# Fitting a minibinder to corrinoid adenosyltransferase

A phenylalanine on a helix of the target, a bacterial corrinoid adenosyltransferase, offers its ring to the helix of a 68-residue minibinder. Elsewhere in the site, the target's N-terminal strand pairs with the binder's fourth strand.

Target: MTIYTKTGDSGQTGLFGGGRVPKDDPRVSAYGDVDELNSAIGVVRATQPAALFDPLLESVQRDLFSLGGHLATPDPEKVSRALEKADLGEDRVLAFERAMDEADGELPPLRAFVLPAGTSKAAALHLARTVCRRAERSVVHLSHTSEVPPLFISYLNRLSDLLFTLARLANHRDGAGDVTW

Starting binder: MSRRRKRMIVVPEGNYAYLYIVDADTGELIDPPIVLSIEKGKISDFILRFILVIAELYGAEEVEIREN

Here is the predicted structure of the unmutated complex.
Amino acid sequence: MTIYTKTGDSGQTGLFGGGRVPKDDPRVSAYGDVDELNSAIGVVRATQPAALFDPLLESVQRDLFSLGGHLATPDPEKVSRALEKADLGEDRVLAFERAMDEADGELPPLRAFVLPAGTSKAAALHLARTVCRRAERSVVHLSHTSEVPPLFISYLNRLSDLLFTLARLANHRDGAGDVTW
Amino acid sequence: MSRRRKRMIVVPEGNYAYLYIVDADTGELIDPPIVLSIEKGKISDFILRFILVIAELYGAEEVEIREN
């Protein structure tokens, strides 16, 4: 497949018709925040040790691409087949829950105040957690005026919980444990 | 029976990108356009990657992005 840009074709817009969708579509903010979250996960993966949690985080990045693509169009019916192979279903949320349950078996009881600090990976995970919460708010905002699958909001909600748990686990496996105030 | 060759033409206009799937030989529109929300005429890296996924799904051999 080849791709190229054709500049200066001012007549082509009129040939294919005028705009038919509402102006000021909040979808741009929603998929933009999801894309930023995906970048934040990429930063986590780049921290040492690079292998820690990496298969899970890679699968999250694939999920977030699919989720962002679904949010990018007001008419998702036409793109649903492109997203079918991304496997964004309830099984992804269940996978997060299983990963957290496994981590809980290793972690000491949660302290009342955990600072978002520690190893480089833990700090990056905490940043990604807060970006994830902002992305969830943007998707919820979009859902007030557009149909958004409830799974997308559930996914982002559980992902922020996972990122918190993984940050604790990163500090735990490093040997220092939670950073408390 | 020869395969129908397809092209995608991407027209960014205002807050939207219109993705037209056309016959590569005749230029005729095969399906109604797919619409993506964009930021003021800009095809971001994320949107471009998604455009390419859509093009592959529809079997488009080429993607032409028209800029003004």

Every structure and effect on binding here is a computed prediction, presumably a reasonable guess, and none has been measured. Each variant is made from the incumbent, the best design so far, and its changes carry forward only if it is predicted to bind better.

## The binder's ends and strands

Problem 1. Binder M1 lies in a loop and has no steady contact with the target. True or false: with M1->H, predicted binding falls below the incumbent's?

Solution. False; it is predicted to bind about as well. Histidine finds no lasting partner either, which probably explains the indifference.

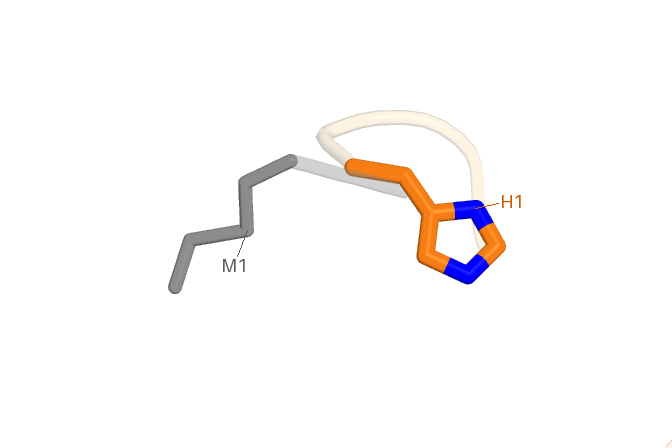
Binder M1->H, with the old side chain gray and the new one orange; target residues, blue in close-ups, are too distant to appear here. In every panel, a dashed line is a polar contact in that particular model; the text follows the consensus of the predictions, so the two can differ.

Problem 2. Binder loop residue I38 grazes target V28 and Y31. In the fourth strand, V63 rests on target M1 and I3 and pairs its backbone with T2 and Y4, while E67 rests on target T5 and pairs with K6 and G8. Does I38->P/V63->I/E67->L affect predicted binding?

Solution. It seems to: modelled binding weakens. No reliable pose emerges, so contacts cannot explain why. Proline may distort the loop, but the three changes cannot be judged separately.

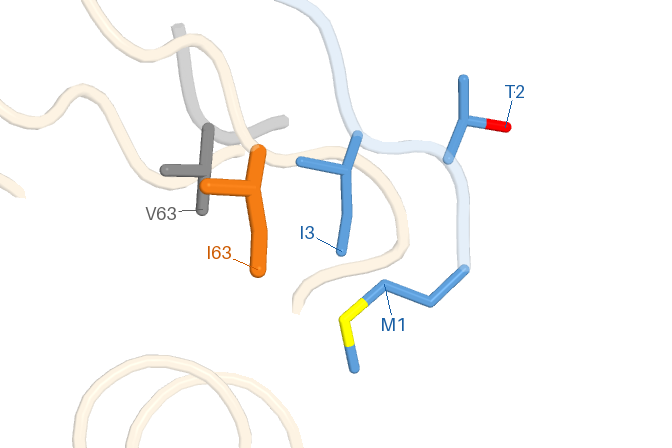
Binder V63->I beside target M1, T2 and I3.

Problem 3. Binder L36, in the third strand, only brushes target A72 and T73. Does L36->K strengthen or weaken the modelled complex?

Solution. It weakens the modelled complex greatly, and the binder can no longer be placed with confidence. Lysine may put a charge where the fold or the interface needs a nonpolar group. Light contact does not make a position free to change.

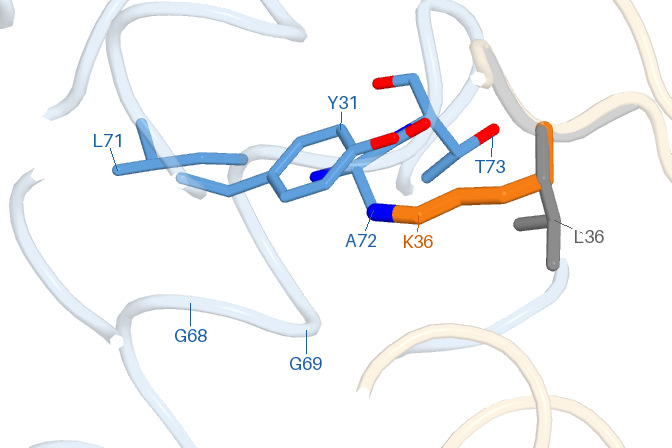
Binder L36->K, laid onto the earlier pose, near target Y31, G68, G69, L71, A72 and T73.

## The helix face and its flanking strands

Problem 4. Binder helix residue F50 lies against target F65, G69, V79 and L83. How would you rate F50->L for predicted binding: helps, hurts, or neutral?

Solution. It helps in the prediction, and this variant becomes the incumbent. L50 keeps target F65 and G69 while giving up V79 and L83. Leucine is still hydrophobic but smaller, so it may settle more easily into a space that crowds a ring.

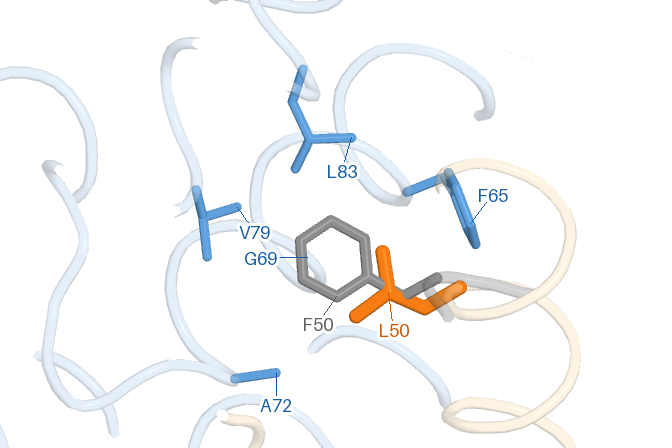
Binder F50->L among target F65, G69, A72, V79 and L83.

Problem 5. Binder E64, in the fourth strand, hydrogen-bonds to target Y4 and lies against Y4 and K6. True or false: E64->F lowers predicted binding?

Solution. False; predicted binding is about the same. F64 touches only target Y4, and binder E13, L52 and E62 lose interactions with target T13, M1 and Y4, respectively. Aromatic packing may offset these losses, or they may matter little.

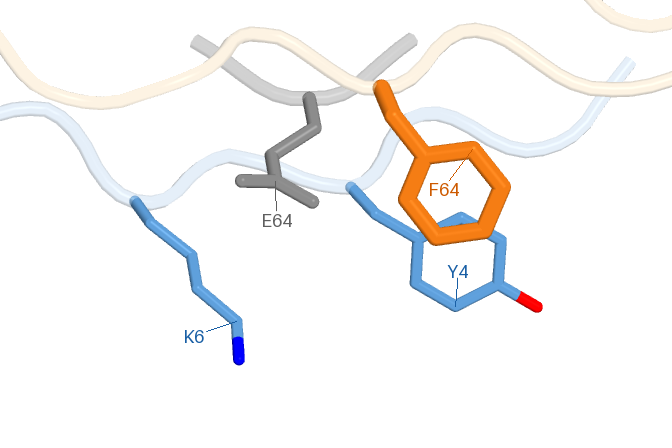
Binder E64->F beside target Y4 and K6.

Problem 6. In the binder's loops, N15 skims target P22 and K23, and P32 has no steady partner. Third-strand S37 rests on target R27 and forms backbone hydrogen bonds with Y31 and A72. Does N15->S/P32->D/S37->A affect predicted binding?

Solution. It seems to: computed binding improves, and all three changes carry forward. S15 skims only target P22, D32 gains a backbone hydrogen bond to target K78, and A37 keeps serine's contacts while adding target D25. Removing proline may let the loop adjust, and alanine may pack more comfortably, but neither effect is isolated.

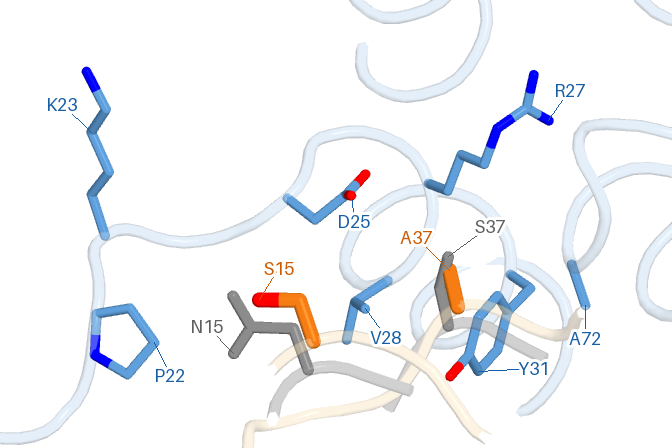
Binder S37->A and N15->S near target P22, K23, D25, R27, Y31 and A72.

Problem 7. Binder A37 meets target D25, R27, Y31 and A72. Helix residue F46 covers target Y31, D35, F65, G68 and G69, and fourth-strand I65 pairs with the backbone of target Y4 and K6. Does A37->L/F46->L/I65->Q strengthen or weaken the modelled complex?

Solution. It weakens the modelled complex severely, leaving no trustworthy pose. Crowding at 37, a lost ring at 46 and a polar side chain at 65 are all plausible causes.

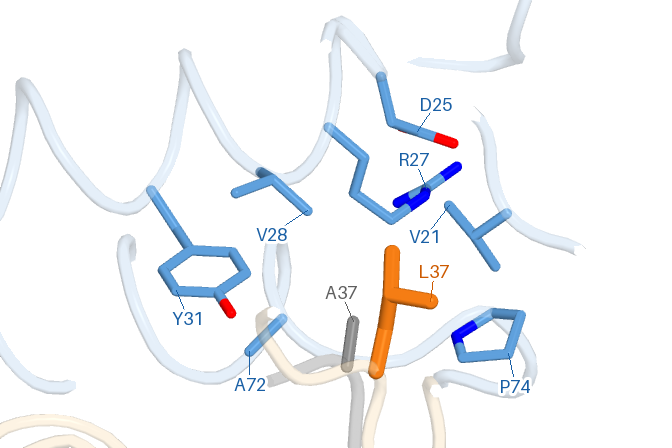
Binder A37->L among target D25, R27, V28, Y31, A72 and P74.

## Along the helix and across the sheet

Problem 8. Binder L57, late in the helix, leans on target R81 and A82. Is L57->Y helpful, harmful or neutral for predicted binding?

Solution. It is predicted to help, and Y57 joins the incumbent. Tyrosine touches the same two residues, while binder Y58 gains a hydrogen bond to the backbone of target K78 and binder V53 leaves target A82. A broad ring with a polar tip may cover the arginine and alanine better than leucine does.

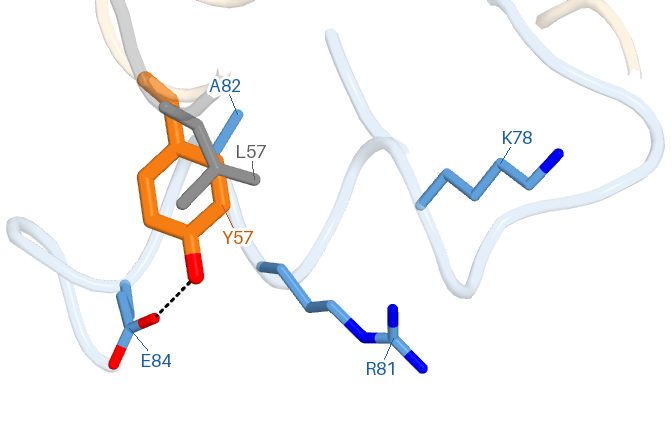
Binder L57->Y beside target K78, R81, A82 and E84.

Problem 9. Binder helix residue R49 lies against target F65. May I ask whether R49->I loosens the predicted hold on the target?

Solution. The predicted hold is essentially unaffected. I49 also meets target F65, suggesting that arginine contributes through its hydrocarbon stem more than its charge.

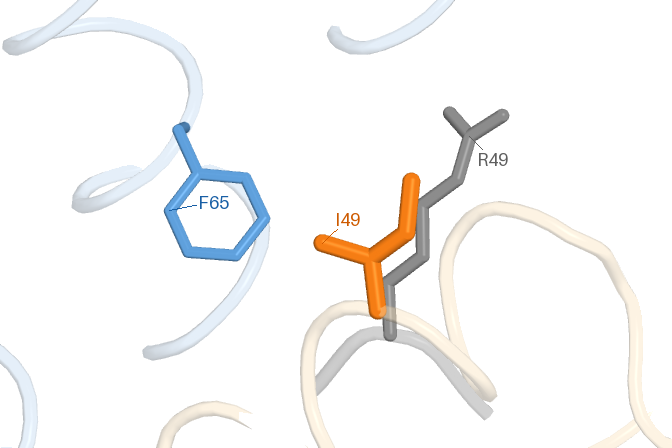
Binder R49->I beside target F65.

Problem 10. Binder V35, in the third strand, touches target P74 and makes a backbone hydrogen bond to T73. Binder V63 rests on target M1 and, together with I65, pairs with the backbone of target T2, Y4 and K6. How would you rate V35->N/V63->M/I65->N for predicted binding?

Solution. It hurts predicted binding badly. N35 keeps valine's contacts, but M63 and N65 lose theirs and the pose shifts. Binder D31 and D32 also release target K78, and binder R49 leaves target F65. Valine and isoleucine favor strand geometry, so replacing them may undo the pairing, though no single change can be blamed.

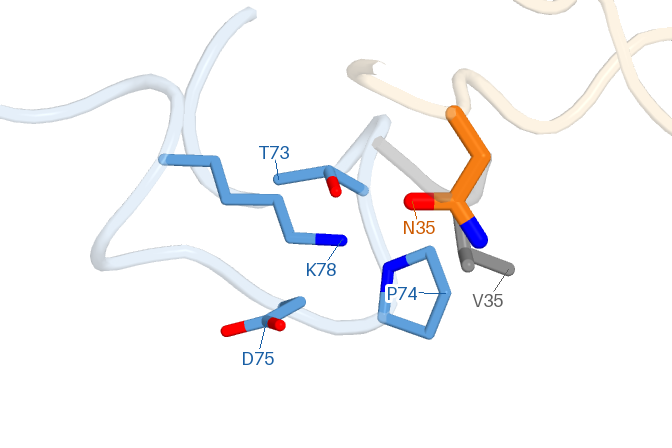
Binder V35->N near target T73, P74, D75 and K78.

Problem 11. In the incumbent's helix, L50 now contacts target F65, G69 and L83. True or false: with L50->F, the binder is predicted to bind less well?

Solution. True, predicted binding declines. The ring adds target A72 and V79, but binder D32, R49 and I54 lose contacts with target K78, F65 and A82, respectively. As in the earlier comparison at this position, extra bulk seems to interfere with the overall fit, even though it touches more of the target.

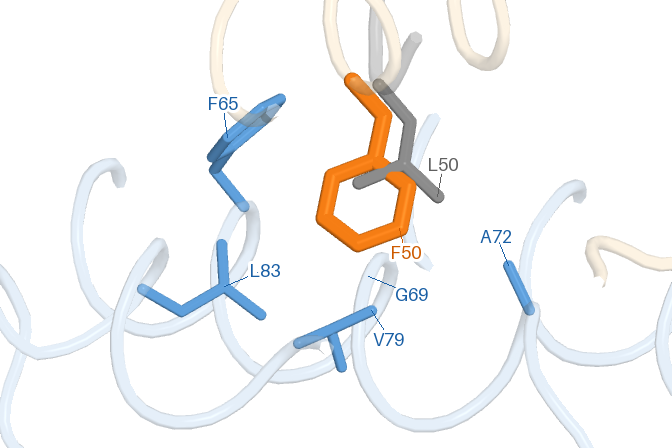
Binder L50->F among target F65, G69, A72, V79 and L83.

## The loops and the side of the helix

Problem 12. Binder loop residue D32 makes a backbone hydrogen bond to target K78. Does D32->W affect predicted binding?

Solution. It doesn't appear to. W32 makes the same bond, and a contact through the backbone can plausibly tolerate very different side chains.

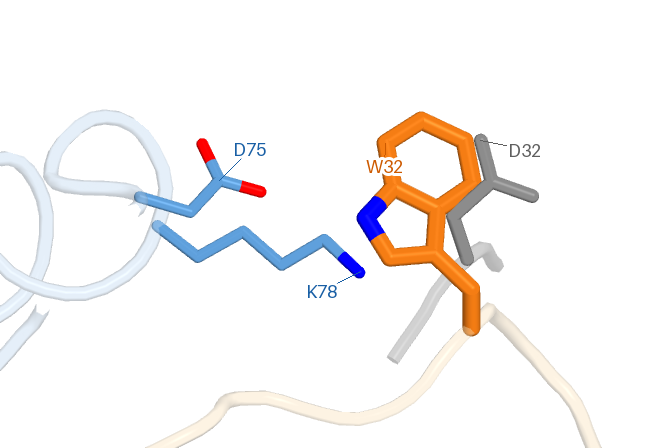
Binder D32->W near target D75 and K78.

Problem 13. Binder loop residue I38 lightly touches target V28 and Y31. In the binder's helix, L48 has no steady target contact and R49 meets target F65. Does I38->F/L48->R/R49->L strengthen or weaken the modelled complex?

Solution. It weakens the modelled complex. F38 and L49 retain the old contacts, R48 brushes target I3 and T5, and binder Y16 reaches target P74. These contacts do not explain the decline. Since position 49 tolerates isoleucine, bulk at 38 or charge at 48 seems the likelier cause.

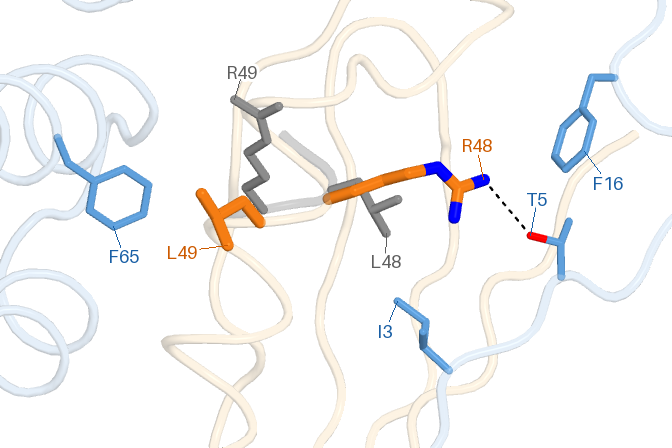
Binder R49->L and L48->R near target I3, T5, F16 and F65.

Problem 14. Binder K42 sits in a loop without a lasting target contact. Does K42->N reduce the predicted hold?

Solution. No, the predicted hold stays about the same. N42 likewise has no steady partner, and binder Y16 loses its hydrogen bond to target D25 at little apparent cost.

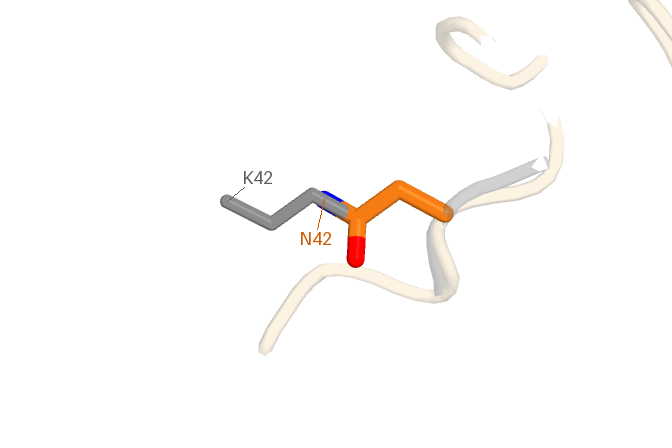
Binder K42->N, with the old binder laid onto the new pose and no target residue near enough to draw.

## The aromatic residues of the helix

Problem 15. Binder Y58 hydrogen-bonds to the backbone of target K78. Does Y58->H help predicted binding, hurt it, or leave it alone?

Solution. The prediction is neutral. H58 only grazes target K78, binder D31 and D32 lose their links to that lysine, and binder I54 leaves target A82. Meanwhile, binder P33, V53 and Y16 pick up target K78, A82 and D25, respectively. This edge seems able to trade one set of contacts for another.

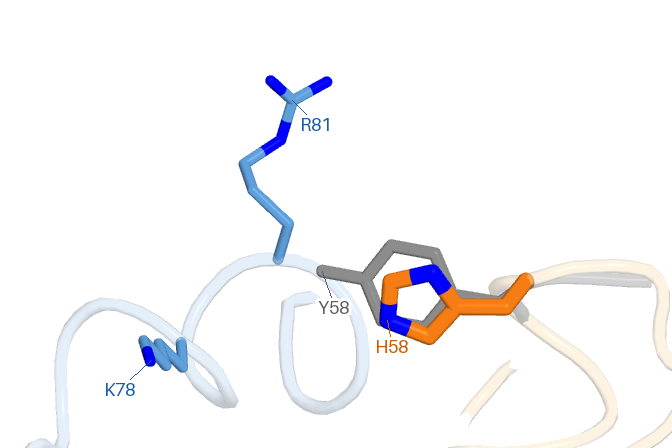
Binder Y58->H beside target K78 and R81.

Problem 16. Binder F46 spans target Y31, D35, F65, G68 and G69. True or false: with F46->N, predicted binding falls short of the incumbent's?

Solution. True, it is expected to bind less well. N46 keeps only target Y31 and D35, and binder R49 also loses target F65. Glycines leave a shallow hollow on a helix, which a flat ring probably fills better than a short polar amide.

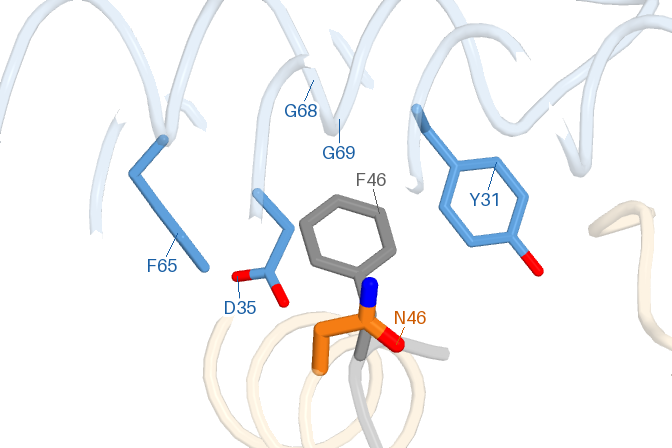
Binder F46->N among target Y31, D35, F65, G68 and G69.

Problem 17. Binder Y57 rests on target R81 and A82. Can you tell whether Y57->I affects predicted binding?

Solution. It seems to: predicted binding weakens. I57 keeps both partners, but binder D32 and Y58 lose their hydrogen bonds to target K78, and binder R49 leaves target F65. Both leucine and isoleucine trail tyrosine here, suggesting that hydrophobicity alone does not replace the ring.

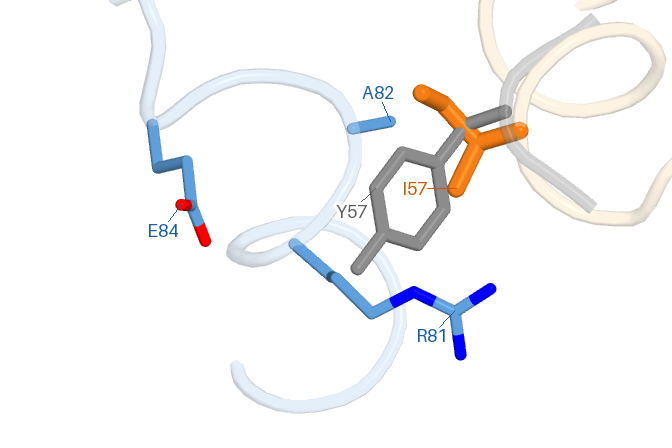
Binder Y57->I beside target R81, A82 and E84.

Problem 18. Binder F46 covers target Y31, D35, F65, G68 and G69, while binder L48 has no steady partner. Fourth-strand E62 touches target T2 and Y4 and hydrogen-bonds to the latter. Does F46->L/L48->F/E62->D strengthen or weaken the modelled complex?

Solution. It weakens the modelled complex. L46 loses both target glycines, F48 reaches target I3, and D62 keeps only target T2. Binder Y16 moves from target D25 to V21 and D24, and binder I54 leaves target A82. Uncovering the glycines echoes F46->N, although the other changes may contribute.

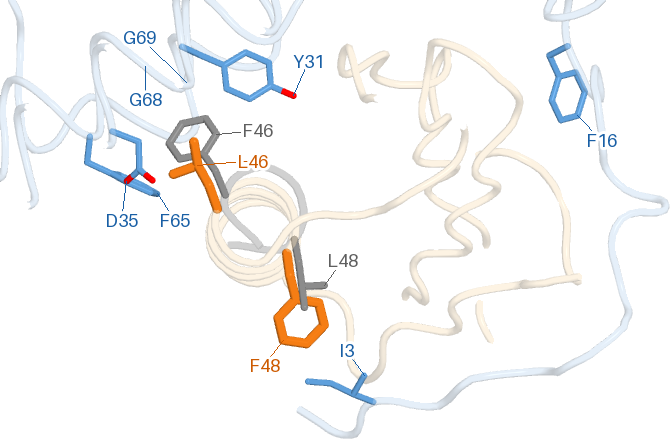
Binder F46->L and L48->F near target I3, Y31, D35, F65, G68 and G69.

## The whole interface

The best design is the variant from Problem 8. It carries N15->S/P32->D/S37->A/F50->L/L57->Y and is predicted to bind far better than the start, with a confidently modelled interface.

Final binder: MSRRRKRMIVVPEGSYAYLYIVDADTGELIDDPIVLAIEKGKISDFILRLILVIAEYYGAEEVEIREN

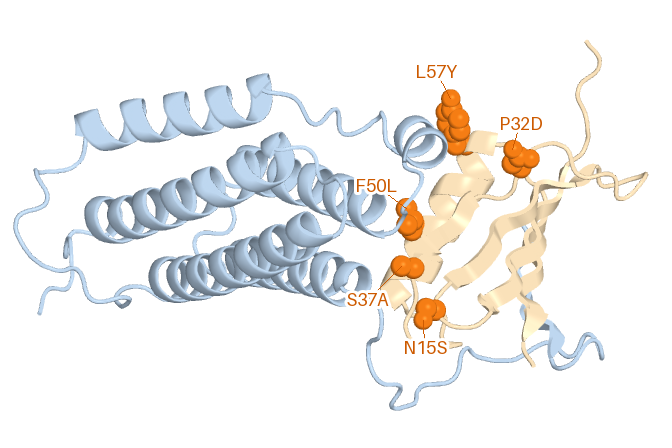
The final complex, with the target pale blue, the binder pale orange and side chains that differ from the start as orange spheres.

The predictions favor a binder helix with carefully sized side chains: phenylalanine at 46 over target G68 and G69, the smaller leucine at 50 beside target F65, and tyrosine at 57 against target R81 and A82. They also favor intact backbone pairing with the target's N-terminal strand, probably supported by binder V63 and I65. Alanine at binder position 37 is favored as part of a group with S15 and D32.

Binder positions 1, 32, 42, 49, 58 and 64 each tolerate a substitution with little predicted effect. The predictions argue against lysine at 36, a small polar residue at 46, a bulky ring at 50 and an aliphatic residue at 57. With less certainty, because the changes come in groups, they also discourage enlarging binder A37, replacing I38 or L48, and putting polar side chains at 65.